Q: The target is a nucleotidyltransferase domain-containing protein from the FCB group of bacteria: MEHQEIWLNEEKFGLSKKEILKINSVFEKFPQVQKVVIFGSRVKGNYKKYSDIDLTLIGENISQKTLYNIQLSLDDLYLPYVFDINIKEKITNSEFVDHIERVGLVFYQNNQ

The starting nanobody is: QVQLVETGGGLVQPGGSLRLSCTASGFTFSSYSMNWVRQAPGKGLEWLSGITRRGGTTYYVDSVKGRFTISRDNAKNTLYLQMNSLQPDDTAVYFCARYGRGGGGGFDGFDYWGQGTQVTVSS

The predicted pose of the binder on its target:
């Protein structure tokens, strides 16, 4: 079994287990992505049903082309959410980096 | 009928600027991520830049980042590429291309292309 969690009908970050598995299946295709951190309203608990999913990607040499391919693959899932993704190492606003480091939670981690 | 028409190409001196436009028709433009791709003489296709369907996020290959700016106006069904600090190596035919979904982000996912517009950077 490649996934570490037991199948459950519970929500995390306002997302079903099935939705999280679909989203993580995208990241599994991109070995450059070592970890994905979720932040924003879905971590704070003040999200709306279709609030954006705010993710920062951590890994080695994630190019802009790779980031774009990840975005397109997420869009191909046909989920009712907007994914706002970035690369942590490329964020230039230090207050934003500090925020993610304080409040962000691990969404996906490549254990391979 | 899906159509993409590029305009704004031409001859420019090194260091100059051009703005390319791609006018879309025959589909709901705001529902698709859009791309600029170029082909230099005797070379293969090179993806340059992409923009999400809402226009909130842009992506660039390293060789053009900081010099080129992709944008879109969904009300006008138009994709743009502002090209600054042009150099002879930027000489190419420039295409706009629609991402049609299911392609995993590669060129195989670009289902409709314009005919291209020539950009020539020469003294």
């Amino acid at each position: 079994m490649e996934h570490q969690e037991i199948w459950l009908n519970e929500e995390k970050f306002g997302l079903s287990k099935k939705e999280i598995l679909k989203i993580n299946s995208v990241f599994e295709k991109f070995p450059q992505v070592q970890k994905v951190v979720i932040f924003g309203s879905r971590v704070k608990g003040n999200y709306k049903k279709y609030s954006d999913i705010d993710l920062t990607l951590i890994g080695e040499n994630i190019s802009q082309k790779t980031l774009y391919n990840i975005q397109l693959s997420l869009d191909d899932l046909y989920l009712p959410y907007v994914f706002d993704i970035n690369i942590k190492e490329k964020i230039t606003n230090s207050e934003f980096v500090d925020h993610i480091e304080r409040v962000g939670l691990v969404f996906y981690q490549n254990n391979q | 009928q899906v159509q993409l028409v590029e305009t704004g190409g031409g001859l420019v001196q090194p260091g100059g600027s051009l703005r390319l436009s791609c006018t879309a028709s025959g589909f709901t433009f705001s529902s698709y991520s859009m791309n600029w791709v170029r082909q230099a003489p005797g070379k293969g296709l090179e993806w340059l830049s992409g923009i999400t369907r809402r226009g909130g996020t842009t992506y660039y290959v390293d060789s053009v980042k900081g010099r080129f700016t992709i944008s879109r106006d969904n009300a006008k069904n138009t994709l743009y590429l502002q090209m600054n600090s042009l150099q002879p190596d930027d000489t190419a035919v420039y295409f706009c291309a629609r991402y049609g979904r299911g392609g995993g982000g590669g060129f195989d996912g670009f289902d409709y292309w314009g005919q291209g517009t020539q950009v020539t950077v020469s003294s």

How does it sit on the target?

A: Mostly against helical residues. Numbering each chain sequentially, the nanobody's N35, W47 and Y59 gather around target Y68, and its T52 rests on target Q71. Its R53 pairs with target D75, while CDR3 reaches target L72, D76 and Y78. All structures and outcomes here are computed predictions about the interface, not measurements.

Q: What does Y99I/R101H/G102N do in CDR3?

A: Y99 touches target L72, R101 lies on target Y78, and both Y99 and the G102 backbone hydrogen-bond to target D76. The mutant is expected to be a much weaker binder. It has no reliable pose, so lost bonding to D76 is only a possible cause.

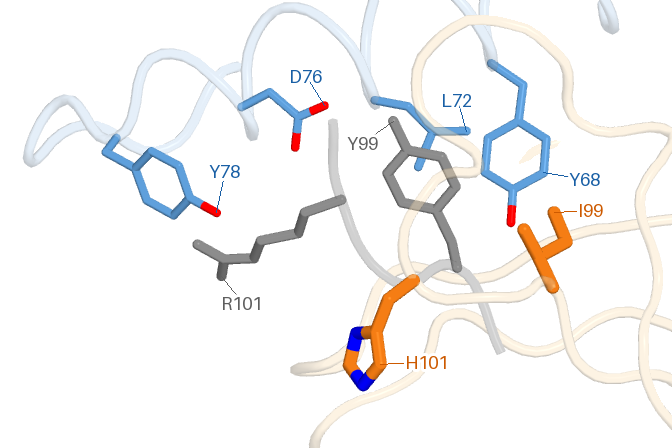
Y99I and R101H near target L72, D76 and Y78, with old side chains gray, new ones orange and target residues blue. In every panel, a dashed line is a polar contact in that particular model; the text follows the consensus of the predictions, so the two can differ.

Q: And G50M/R54Q/G102K?

A: In CDR2, G50 grazes target Y68 and R54 grazes target V82, while G102 bonds to target D76. A much weaker binder is expected, with no dependable placement. Methionine may crowd Y68, but its effect isn't isolated.

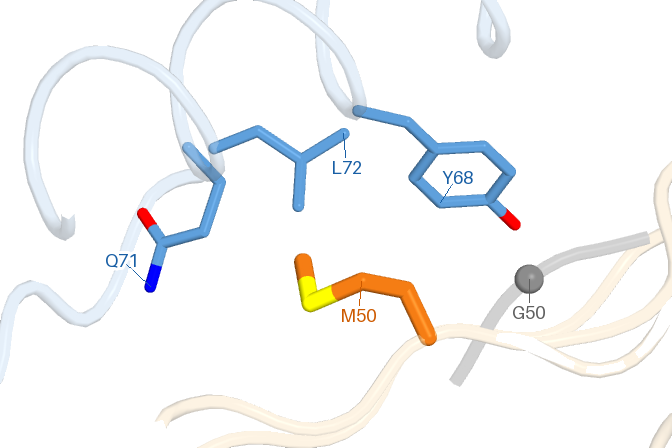
G50M beside target Y68, Q71 and L72.

Q: What about S33A/T52D/Y99R?

A: S33 in CDR1 skims target Y68, L72 and D75; T52 meets target Q71, and Y99 target L72 and D76. This is expected to be a weaker binder, and its pose is uncertain. The new aspartate might be unwelcome near acidic target D75.

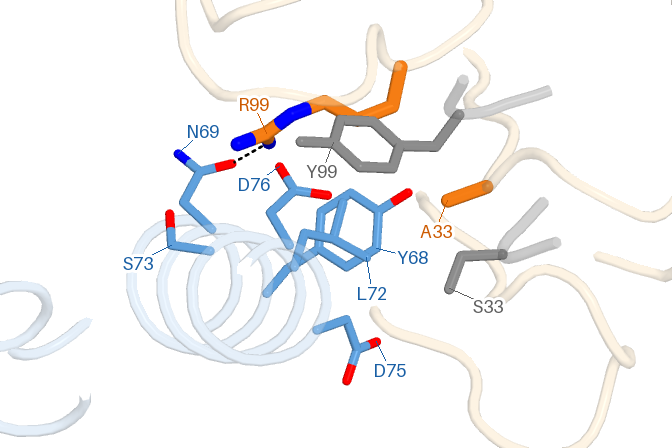
Y99R and S33A with target Y68, L72, D75 and D76.

Q: How does T58I/G104T/G105R fare?

A: T58 brushes target Q64, and the two CDR3 glycines brush the patch around target N69. The prediction is a weaker binder, without a clear pose. The loop may need glycine's flexibility, though any of the three could be responsible.

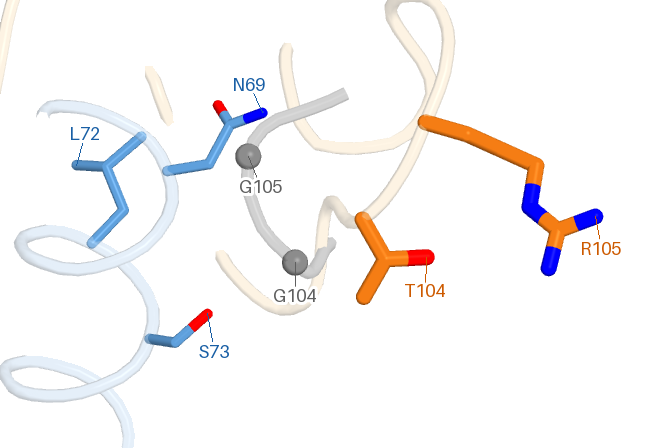
G104T and G105R laid onto the parent's pose, near target N69, L72 and S73.

Q: And Y59L alone?

A: This CDR2 tyrosine lies against target L67, Y68 and Q71, hydrogen-bonding to Q71. Leucine is expected to make a much weaker binder. No trustworthy pose emerges, plausibly because both ring and hydroxyl are gone.

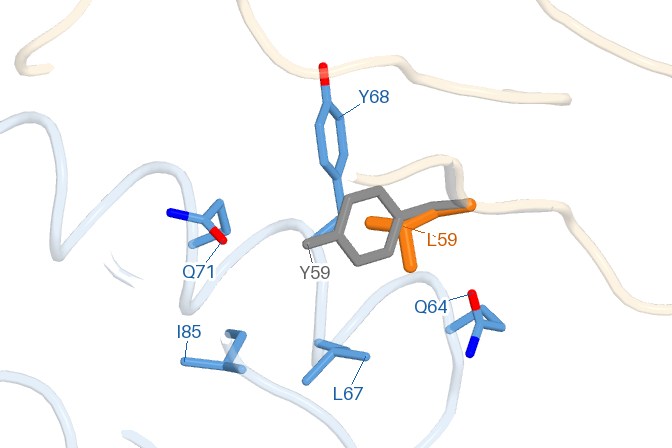
Y59L laid onto the parent's pose, by target L67, Y68 and Q71.

Q: What about Y59V?

A: It replaces the same tyrosine on target L67, Y68 and Q71. It is expected to be a weaker binder than the parent, still the starting design. The pose is unresolved, but hydrophobicity alone seems insufficient here.

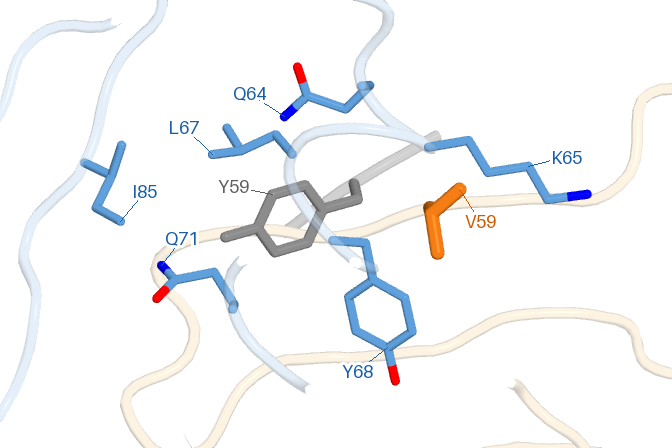
Y59V facing target L67, Y68 and Q71.

Q: What happens with Y99A/G102D/G104L?

A: Y99 and G102 bond to target D76, which G104 only grazes. Expect a much weaker binder, with no settled pose. Alanine probably leaves target L72 uncovered, and aspartate may repel D76.

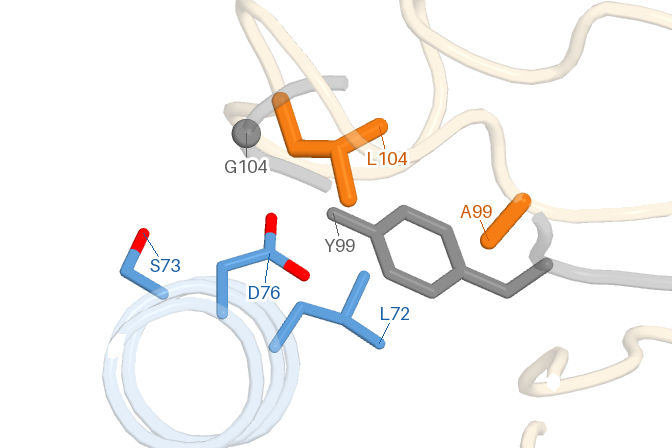
Y99A and G104L near target L72, S73 and D76.

Q: And S31D/T52L/Y99R?

A: S31 has no steady contact, T52 touches target Q71, and Y99 touches target L72 and D76. This mutant is expected to be a stronger binder and becomes the parent. D31 stays unengaged, L52 covers target Y68 as well as Q71, and R99 keeps L72 while forming a salt bridge with D76. Better packing and charge pairing may both contribute. Since Y99R also appears in a mutant that fares worse, its companions evidently matter.

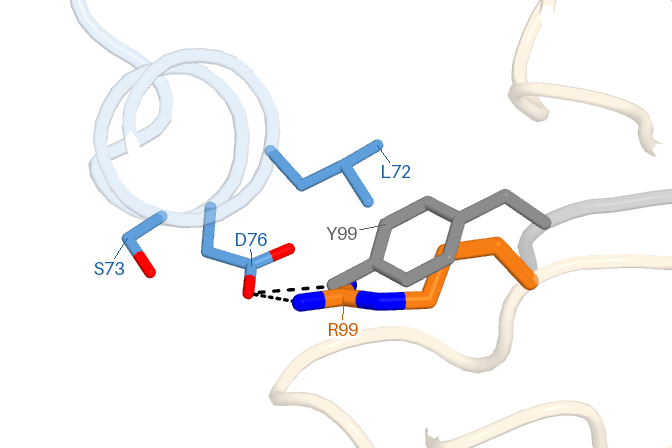
Y99R beside target L72, S73 and D76.

Q: What does R99W do to this parent?

A: R99 rests on target L72 and pairs with target D76. The mutant is expected to be about as strong a binder, so arginine stays. Tryptophan keeps L72 and hydrogen-bonds to D76, which nanobody R101 now also touches, perhaps offsetting the lost salt bridge.

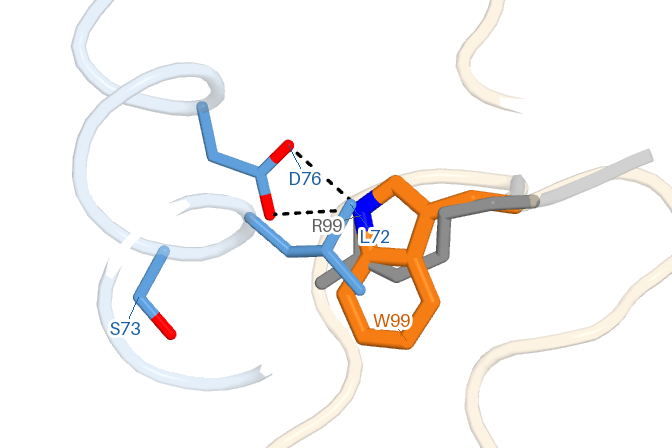
R99W with target L72, S73 and D76.

Q: And R99L?

A: The same arginine on target L72 and D76 is replaced, and a much weaker binder is expected, with no credible pose. Tyrosine, arginine and tryptophan can all donate a hydrogen bond to D76; leucine cannot, which may explain it.

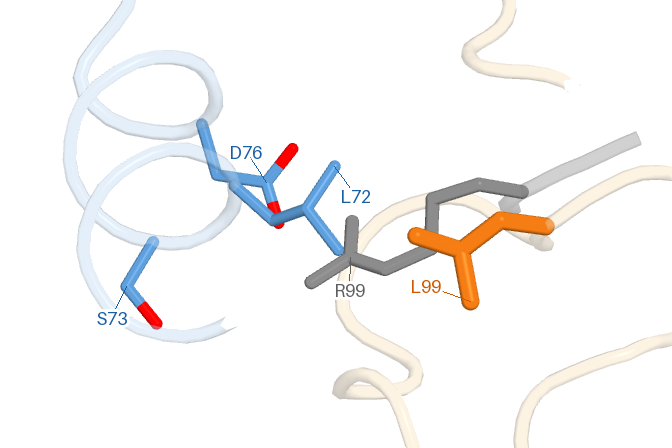
R99L near target L72, S73 and D76.

Q: How about N35T/L52N/D108L?

A: N35 hydrogen-bonds to target Y68, L52 covers target Y68 and Q71, and D108 forms a salt bridge with target K65. The result is expected to be a much weaker binder. It cannot be placed reliably, possibly because three contact points change at once.

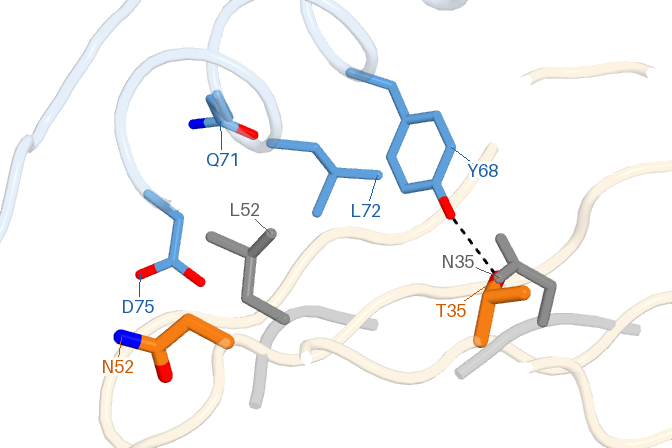
L52N and N35T around target Y68 and Q71.

Q: What does G55R do?

A: G55 in CDR2 has no steady contact. With arginine, the nanobody is expected to be a much stronger binder, and this becomes the parent. R55 forms a salt bridge with target D52 and leans on target V82, while its neighbor R54 gains a hydrogen bond to the target Y81 backbone. The long, positive side chain apparently extends the interface to an acidic loop residue.

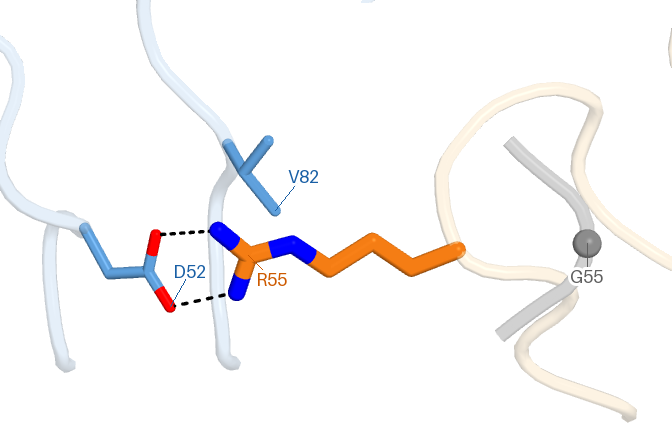
G55R with target D52 and V82.

Q: And I51Y/R53N/G102K?

A: I51 grazes target Y68, R53 pairs with target D75, and G102 bonds to target D76. A weaker binder is expected. Y51, N53 and K102 only brush those respective partners. Nanobody R54 gains contact with D75 and R55 a salt bridge with target D84, seemingly too little to replace the lost bonds.

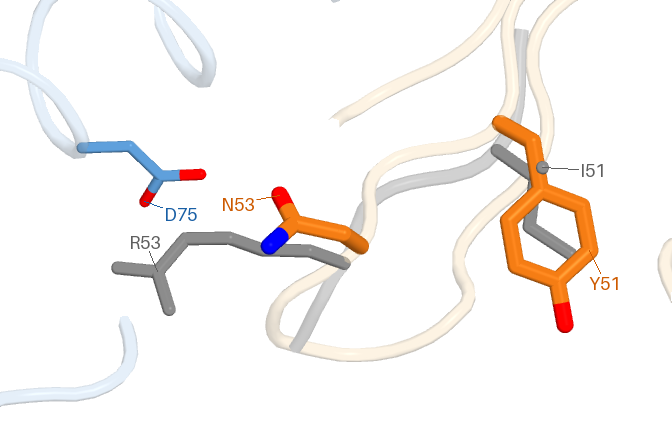
R53N and I51Y with target D75.

Q: What about G50Y/G102N/G103Y?

A: G50 skims target Y68; G102 bonds to target D76, and G103 just reaches it. This is expected to be a much weaker binder, with no convincing pose. Larger residues may crowd the interface or reshape the loops.

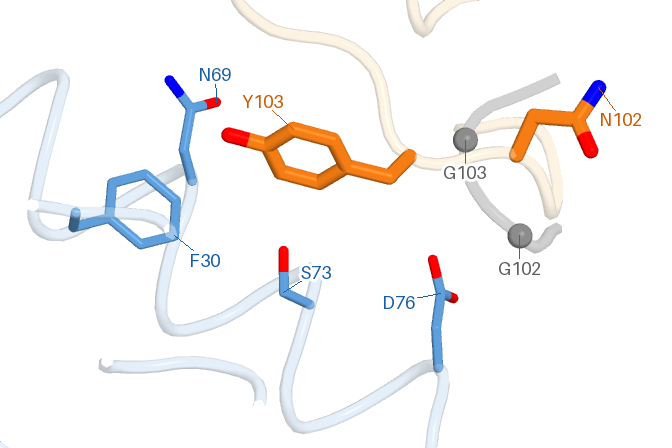
G103Y and G102N near target F30, N69, S73 and D76.

Q: And G50I by itself?

A: G50 has only its light contact with target Y68. Isoleucine is expected to give a much weaker binder, and the pose is uncertain. Together with the methionine and tyrosine mutants, this suggests there is little room beside Y68.

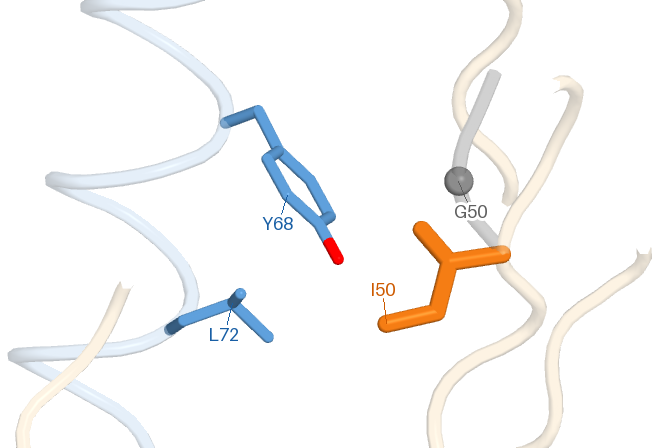
G50I beside target Y68 and L72.

Q: How does G103A fare?

A: G103 grazes target D76. The expected binding is essentially unchanged, and the parent keeps glycine. Alanine grazes D76 too, so a methyl group seems to fit without adding anything.

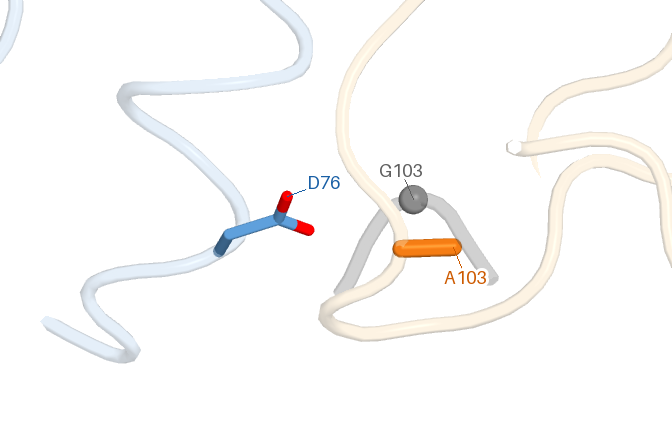
G103A next to target D76.

Q: What about G100A/G105E/F107L?

A: None of these CDR3 residues has a steady contact in the parent. The mutant is expected to be a stronger binder and is carried forward. E105 settles against target F30 and N69, A100 and L107 stay unengaged, and nanobody D108 loses its salt bridge with target K65. The new packing may outweigh that loss, though the other two mutations could help by shaping the loop.

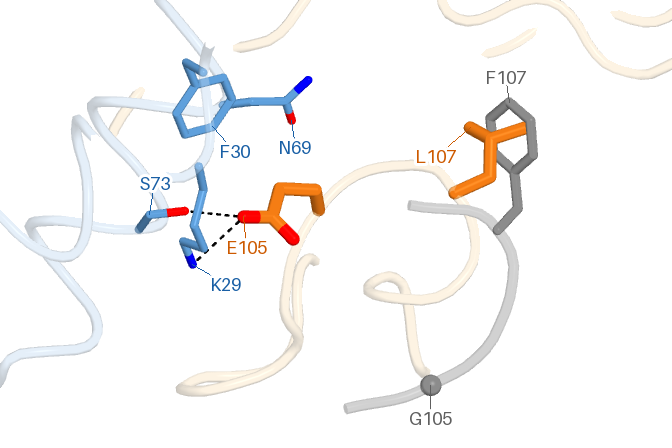
G105E and F107L near target F30 and N69, with the old binder laid onto the new pose.

Q: And I51L/Y59L/G102Q?

A: I51 brushes target Y68, Y59 spans target Q64, L67, Y68 and Q71, and G102 bonds to target D76. A much weaker binder is expected, with no reliable placement. Y59L is a likely contributor, given its effect alone.

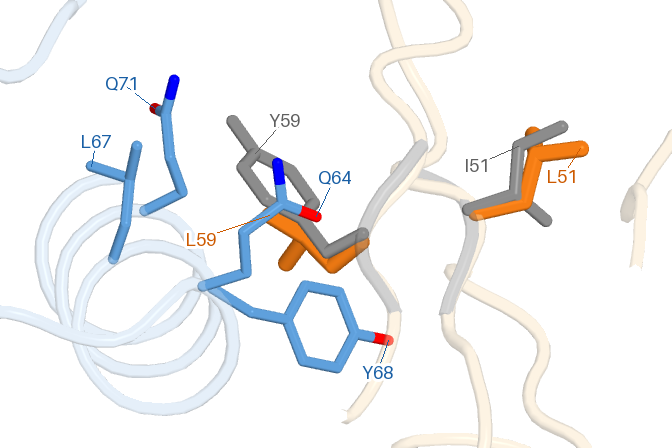
Y59L and I51L laid onto the parent's pose, by target Q64, L67, Y68 and Q71.

Q: Which design comes out best overall?

A: The one carrying S31D/T52L/G55R/Y99R/G100A/G105E/F107L. Its interface is confidently modelled, and it is expected to be a much stronger binder than the start: QVQLVETGGGLVQPGGSLRLSCTASGFTFSDYSMNWVRQAPGKGLEWLSGILRRRGTTYYVDSVKGRFTISRDNAKNTLYLQMNSLQPDDTAVYFCARRARGGGEGLDGFDYWGQGTQVTVSS

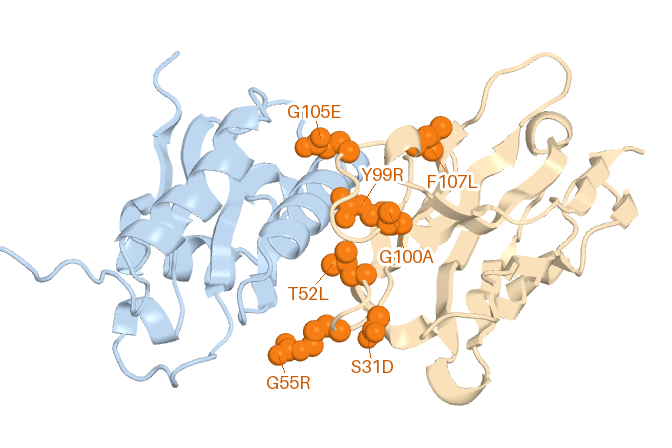
The final complex, with the target pale blue, the nanobody pale orange and side chains that differ from the start as orange spheres.

Q: So what does this target want from a binder?

A: The predictions favor arginines facing its aspartates: nanobody R53 at target D75, R55 at target D52, and R99 at target D76. Position 99 also accepts tryptophan, suggesting a need for a large hydrogen-bond donor that covers target L72. Around target Y68, they favor nanobody N35 for hydrogen bonding, W47 and L52 for hydrophobic packing, and Y59 for its ring and its bond to target Q71. Nanobody E105 may add packing at target F30 and N69.

They disfavor bulk at nanobody position 50 and aliphatic replacements at 59 or 99. They also favor keeping G102, whose backbone bonds to target D76: every mutant replacing it fares worse, although none changes it alone.